Shaping a minibinder against a bacterial YciI family protein

The starting design is a helical minibinder of 91 residues, modelled with its second and fourth helices against a helical face of the target, a bacterial YciI family protein. All structures and binding outcomes described here are computer predictions, not measurements.

Target sequence: MIVVSLSYKVPLDVVEFHSPAHMEWVNDGYAKGLFVASGRKSPRTGGILLSTATLEEVQAAVERDPFNVNGVAAFDIEEFVPTRVAEGYEALLPVTE

Starting binder sequence: SEEEDEDLSEEEKEMYRELIEAYVKGSLIGVEYLREQGAFEEEVEELEEEILAIREENLEGAPNYRENFRRIKEIFKRVTELVEEVMRRNQ

Along the binder's helix 2, M15 rests on the target's N27, L19 on M23 and E24, A22 on P20 and M23, and I29 on D13 and E16. The binder's Y23 lies against target P20 and E24 and hydrogen bonds to E24. From helix 4, K73 forms a salt bridge with that same glutamate, while F76 covers target F17. Each trial alters the binder and is compared with the baseline, the best design up to that point.

Trial 1 makes the change M15E in helix 2, which is predicted to stabilize the complex. The methionine leans on target N27, whereas the glutamate has no lasting contact with the target. The contacts do not explain the gain, but they suggest that a nonpolar side chain against N27 is dispensable. M15E enters the baseline.

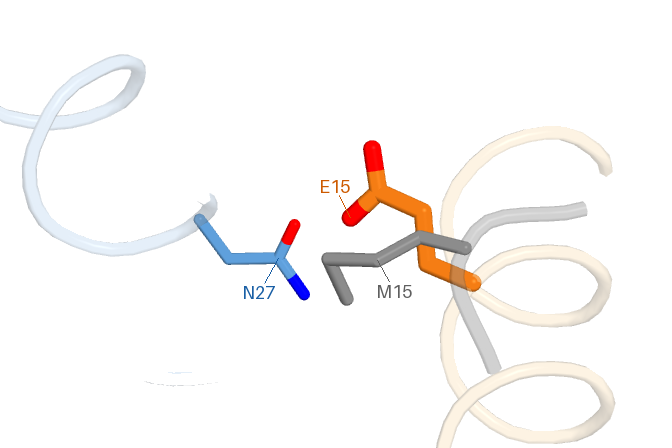
M15E near target N27, with the old side chain in gray, the new one in orange and target residues in blue. Each close-up shows one of several predicted models, with close polar atoms joined by dashes; some don't hold up in repeat predictions, and the text doesn't count them.

Trial 2 tests G26Y in helix 2, and predicted binding is far weaker. The glycine only grazes target E16 and F17, and with tyrosine the binder has no reliable placement. Glycine has no side chain, so its few contacts may conceal a close approach that leaves no room for a ring. The baseline keeps G26.

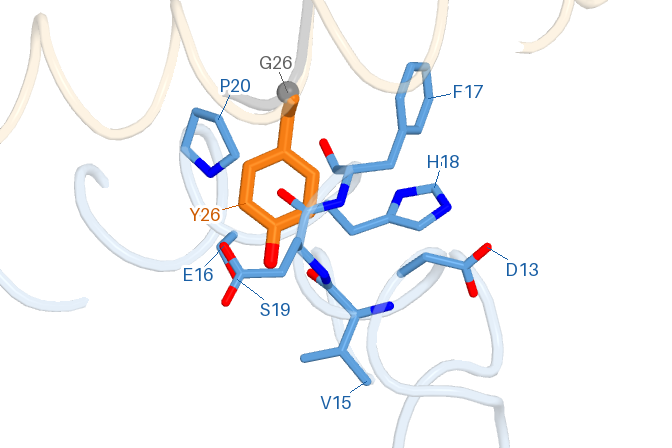
G26Y laid onto the baseline pose, with target D13 and V15 through P20.

Trial 3 combines E18L, G26Q and K73N, which together are predicted to destabilize the complex greatly. In the baseline, E18 brushes target M23, G26 lies near E16 and F17, and K73 pairs with E24. The variant has no dependable pose. Crowding at position 26 would agree with the previous trial, but either other change could contribute. None is kept.

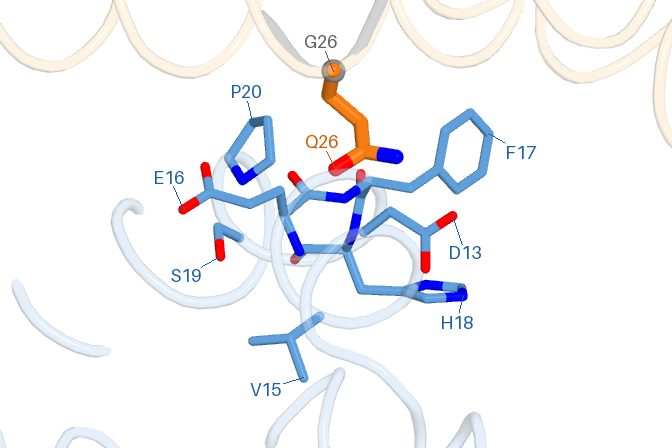
G26Q laid onto the baseline pose, with target D13 and V15 through P20.

Trial 4 pairs Y23F with K73L, and predicted binding is much weaker. The model no longer settles on a way to dock the binder. These changes remove both the hydroxyl and the positive charge that engage target E24, plausibly leaving its carboxylate among nonpolar groups. Their separate effects cannot be read from this trial, and both are dropped.

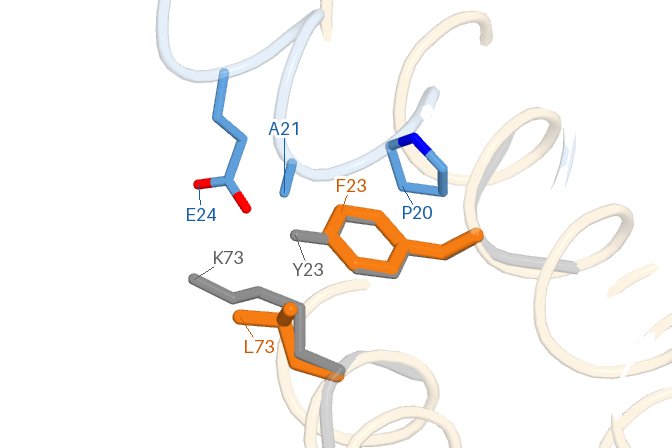
Y23F and K73L laid onto the baseline pose, with target P20, A21 and E24.

In trial 5, A22M is predicted to destabilize the complex severely. The alanine's methyl group on helix 2 sits against target P20 and M23, while the methionine variant cannot be placed with confidence. Both residues are nonpolar, so the likely difficulty is fitting a longer side chain between closely spaced helices. Alanine stays.

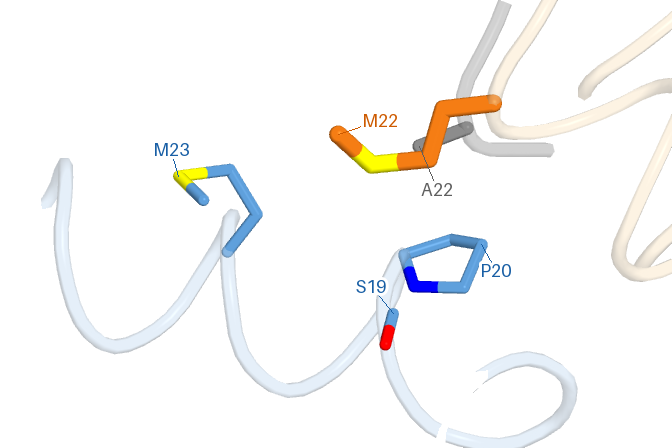
A22M with target S19, P20 and M23.

Trial 6 introduces I29Q, giving far weaker predicted binding. The isoleucine, further along helix 2, lies against target E16, and the glutamine variant has no convincing pose. Although glutamate ends in a charge, its stem is hydrocarbon, and a branched nonpolar residue may cover that stem better than a flexible amide does. The change is discarded.

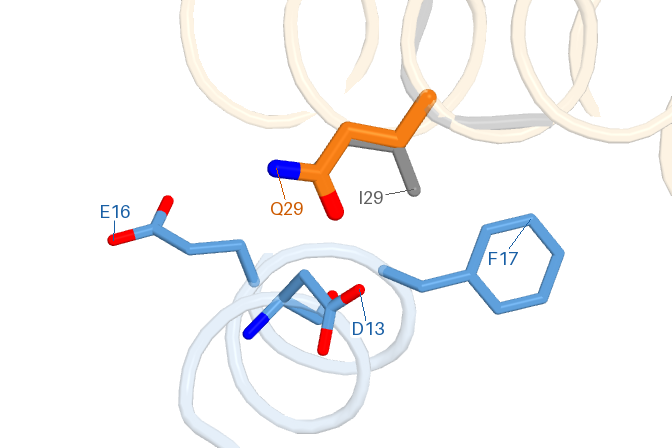
I29Q laid onto the baseline pose, with target D13, E16 and F17.

Trial 7 tries L19Y, for which predicted binding is again much weaker. Leucine fits against target M23 and E24, but with tyrosine the docking becomes uncertain. A rigid ring with a polar tip is probably too large, or poorly shaped, for this spot. The baseline retains L19.

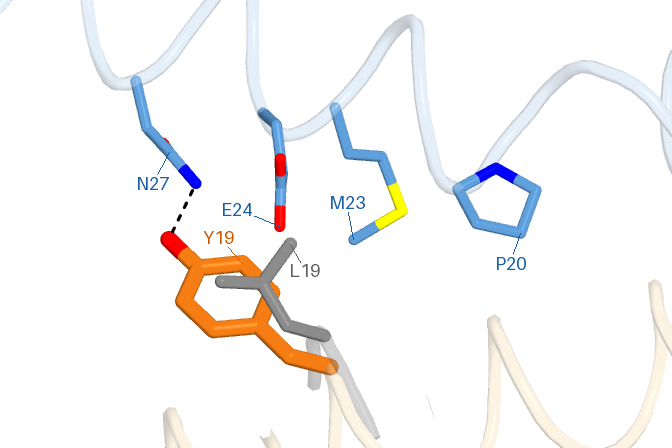
L19Y with target P20, M23, E24 and N27.

Trial 8 makes F69Y in helix 4, and predicted binding is stronger. The phenylalanine hardly reaches target E24, whereas the tyrosine lies against it and donates a hydrogen bond. Meanwhile the binder's K73 loses its salt bridge to E24, and Y23 no longer rests on that glutamate, although it keeps its hydrogen bond. The added hydroxyl appears to be worth more than the contacts given up. F69Y is carried forward.

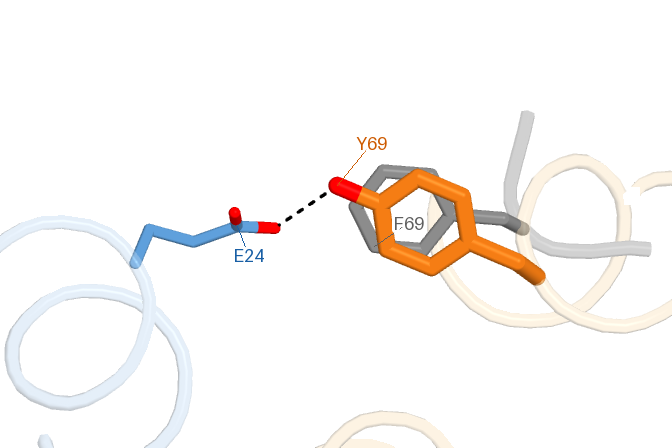
F69Y with target E24.

With K25H in trial 9, predicted binding is essentially unchanged. The lysine on helix 2 makes only glancing contact with target E16, while histidine settles against it and forms a hydrogen bond. A new bond need not bring a net gain, perhaps because an exposed glutamate is already well served by water. The baseline keeps lysine.

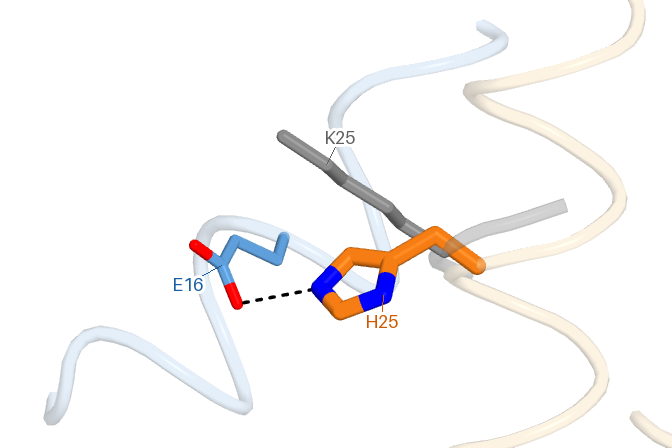
K25H with target E16.

Trial 10 joins E18D and L19R, a pair predicted to destabilize the complex strongly. The baseline's E18 just reaches target M23 and its L19 covers M23 and E24, but the variant finds no well-defined position. Arginine might seem a natural partner for E24, yet it also brings a long, charged side chain beside the nonpolar M23. That is a plausible cause, though E18D may share in it. Neither is adopted.

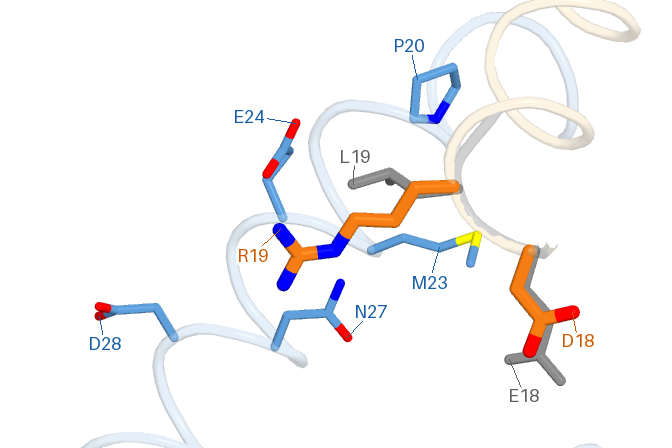
L19R and E18D laid onto the baseline pose, with target P20, M23, E24, N27 and D28.

Trial 11 tests Y23F on its own, and predicted binding is far weaker. The phenylalanine still lies on target P20 and also rests on E24, but it cannot make the tyrosine's hydrogen bond. Elsewhere, the binder's K73 regains its contact and salt bridge with E24, and I29 loses touch with target D13. Since the change removes only a hydroxyl, that group's bond to E24 appears central, and the restored salt bridge does not make up for it. Y23 remains.

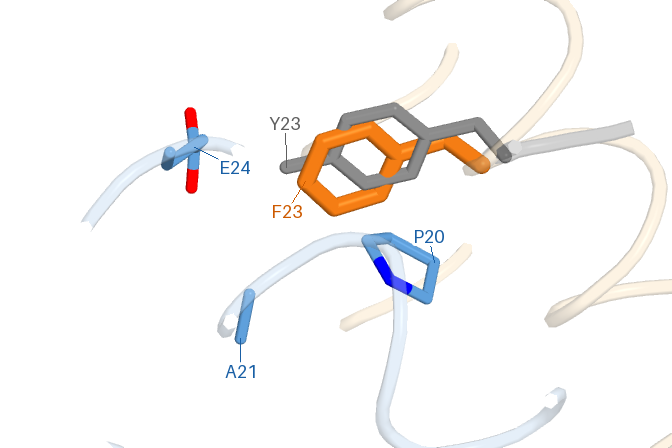
Y23F with target P20, A21 and E24.

In trial 12, A22L is predicted to destabilize the complex. Leucine touches the same target residues as alanine, P20 and M23, and the binder's Y23 comes to rest on E24 again. The contacts alone do not account for the loss. Taken with the more damaging A22M, however, the result suggests that extra bulk here strains the fit. Alanine is retained.

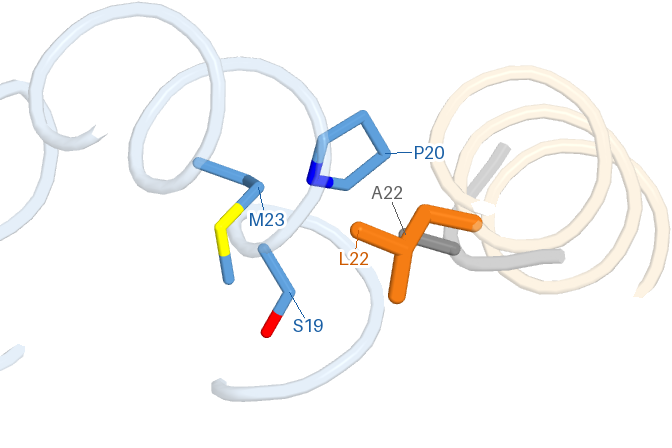
A22L with target S19, P20 and M23.

Trial 13 combines L19D and Y69N, and predicted binding is much weaker. No trustworthy pose remains. Aspartate replaces the leucine's cover of target M23 and E24 with a negative charge that may repel E24, and asparagine is probably too short to reproduce the tyrosine's bond to that residue. Either could be responsible, and both are set aside.

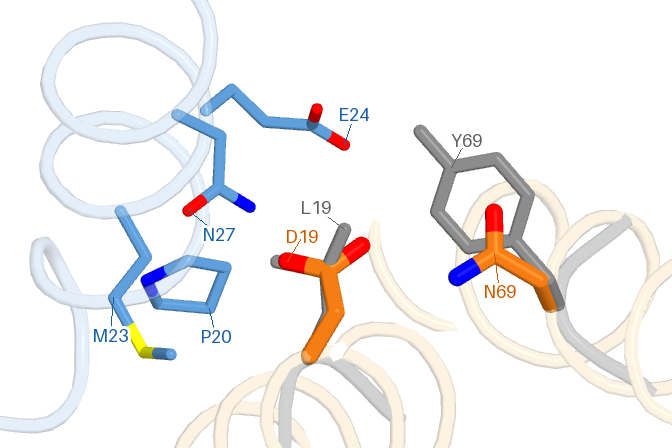
L19D and Y69N laid onto the baseline pose, with target P20, M23, E24 and N27.

Trial 14 brings together K25R and T80E, which are predicted to stabilize the complex. Where lysine skims target E16, arginine forms a salt bridge, though it also approaches the like charge of target R44. On helix 4, glutamate rests on target F17 as threonine does, presumably through its hydrocarbon stem. The salt bridge is an appealing explanation, but neither change is tested alone, so the gain belongs to the pair. Both join the baseline.

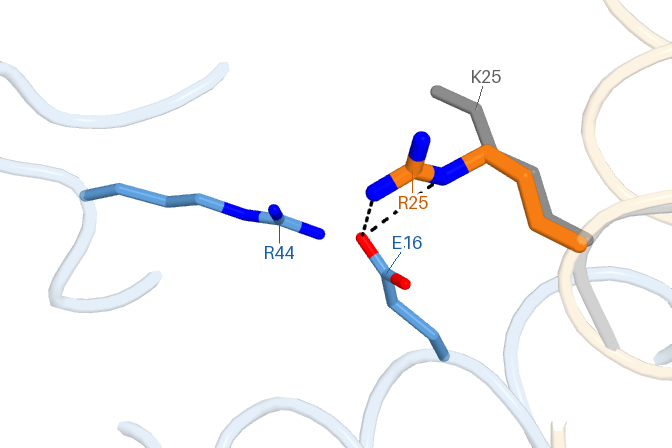
K25R with target E16 and R44.

Trial 15 makes E6A in helix 1, leaving the predicted stability of the complex about the same. Neither glutamate nor alanine is in steady contact with the target, so removing this charge has little to disturb at the interface. The change is not kept.

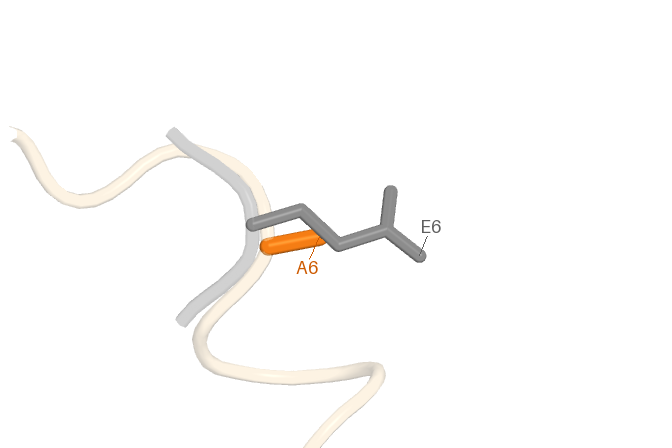
E6A, with no target residue close enough to be drawn.

Trial 16 applies E18R, Y23R and I29T, and predicted binding is far weaker. In the baseline, E18 grazes target M23, Y23 lies on P20 and E24 and bonds to the latter, and I29 spans D13, E16 and F17. The variant's placement is unresolved. Earlier single changes show positions 23 and 29 to be sensitive, so losing the ring and the isoleucine's nonpolar surface could both matter, but the three effects cannot be separated. The baseline stands.

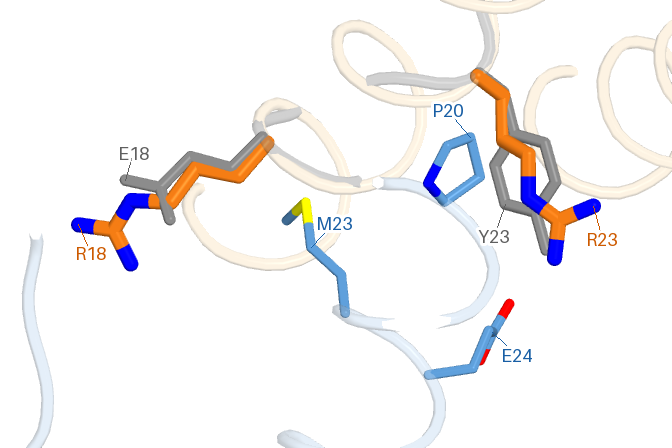
Y23R and E18R laid onto the baseline pose, with target P20, M23 and E24.

In trial 17, E41P makes no appreciable difference to predicted binding. This position in helix 3 has no sustained contact with the target as either residue. Proline often disrupts helices, but any local effect here does not seem to reach the interface. The baseline keeps glutamate.

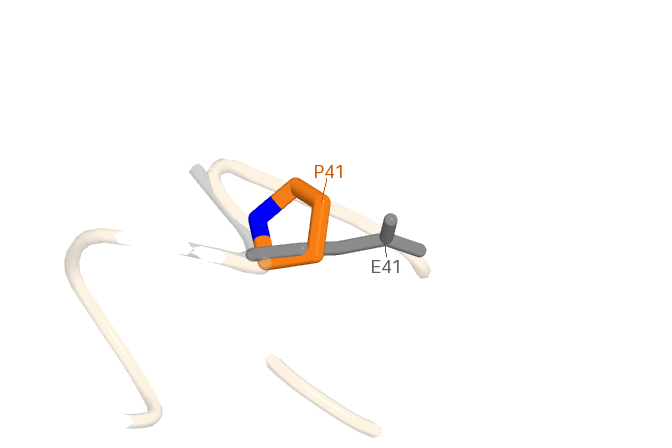
E41P, with no target residue close enough to be drawn.

Trial 18 combines S27G, N58H and I72V, and predicted binding is stronger. The positions lie in helices 2, 3 and 4, respectively, and none holds a contact with the target before or after. The only contact lost is between the binder's I29 and target F17, which does not explain the gain. Smaller residues at 27 and 72 might let the helices settle differently, but no single change can be credited. All three are carried forward.

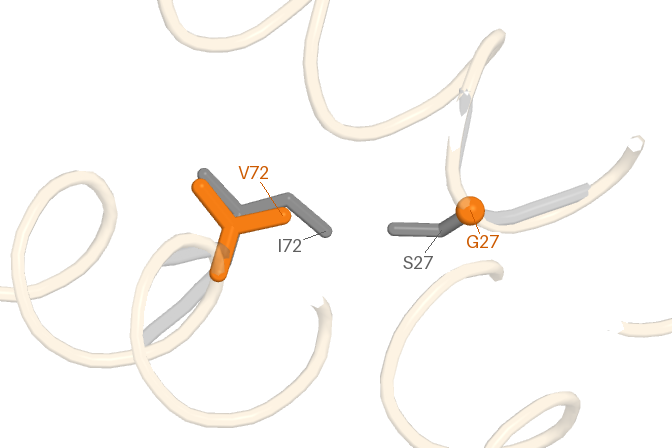
S27G and I72V, with no target residue close enough to be drawn.

This last variant is the best design overall, carrying M15E, K25R, S27G, N58H, F69Y, I72V and T80E. Its predicted binding is far stronger than that of the starting design, and its interface is modelled with confidence.

Final binder sequence: SEEEDEDLSEEEKEEYRELIEAYVRGGLIGVEYLREQGAFEEEVEELEEEILAIREEHLEGAPNYRENYRRVKEIFKRVEELVEEVMRRNQ

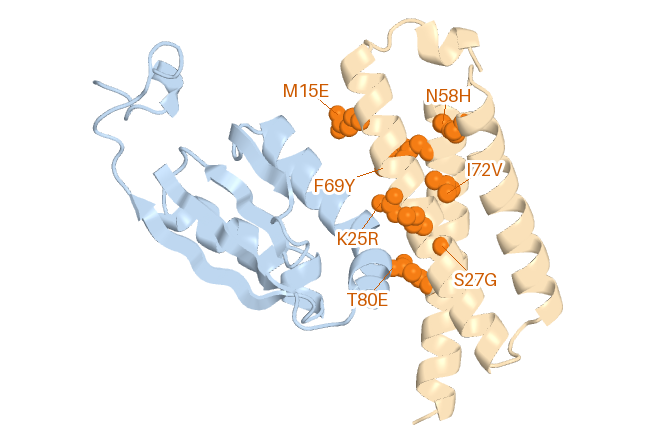
The final complex, with the target in pale blue, the binder in pale orange and side chains that differ from the start as orange spheres.

For this target, the predictions favor a binder that offers tyrosine hydroxyls to E24 from positions 23 and 69. Phenylalanine does worse at both, whereas a salt bridge from K73 appears dispensable. Around these bonds, they favor closely fitted nonpolar residues: L19 on target M23 and E24, A22 on P20 and M23, and I29 on D13 and E16. Position 26 appears best left as glycine.

In the final model, helix 4 covers target F17 with F76, E80 and V83, and F76 also reaches P20, although positions 76 and 83 are never varied. The binder's R25 pairs with target E16 while lying near the like charge of target R40, and its benefit is seen only together with E80.

The predictions argue against added bulk at positions 22 and 26, against replacing L19 with a large ring or, less certainly, a charged residue, against a polar residue at 29, and against removing the hydroxyl of Y23.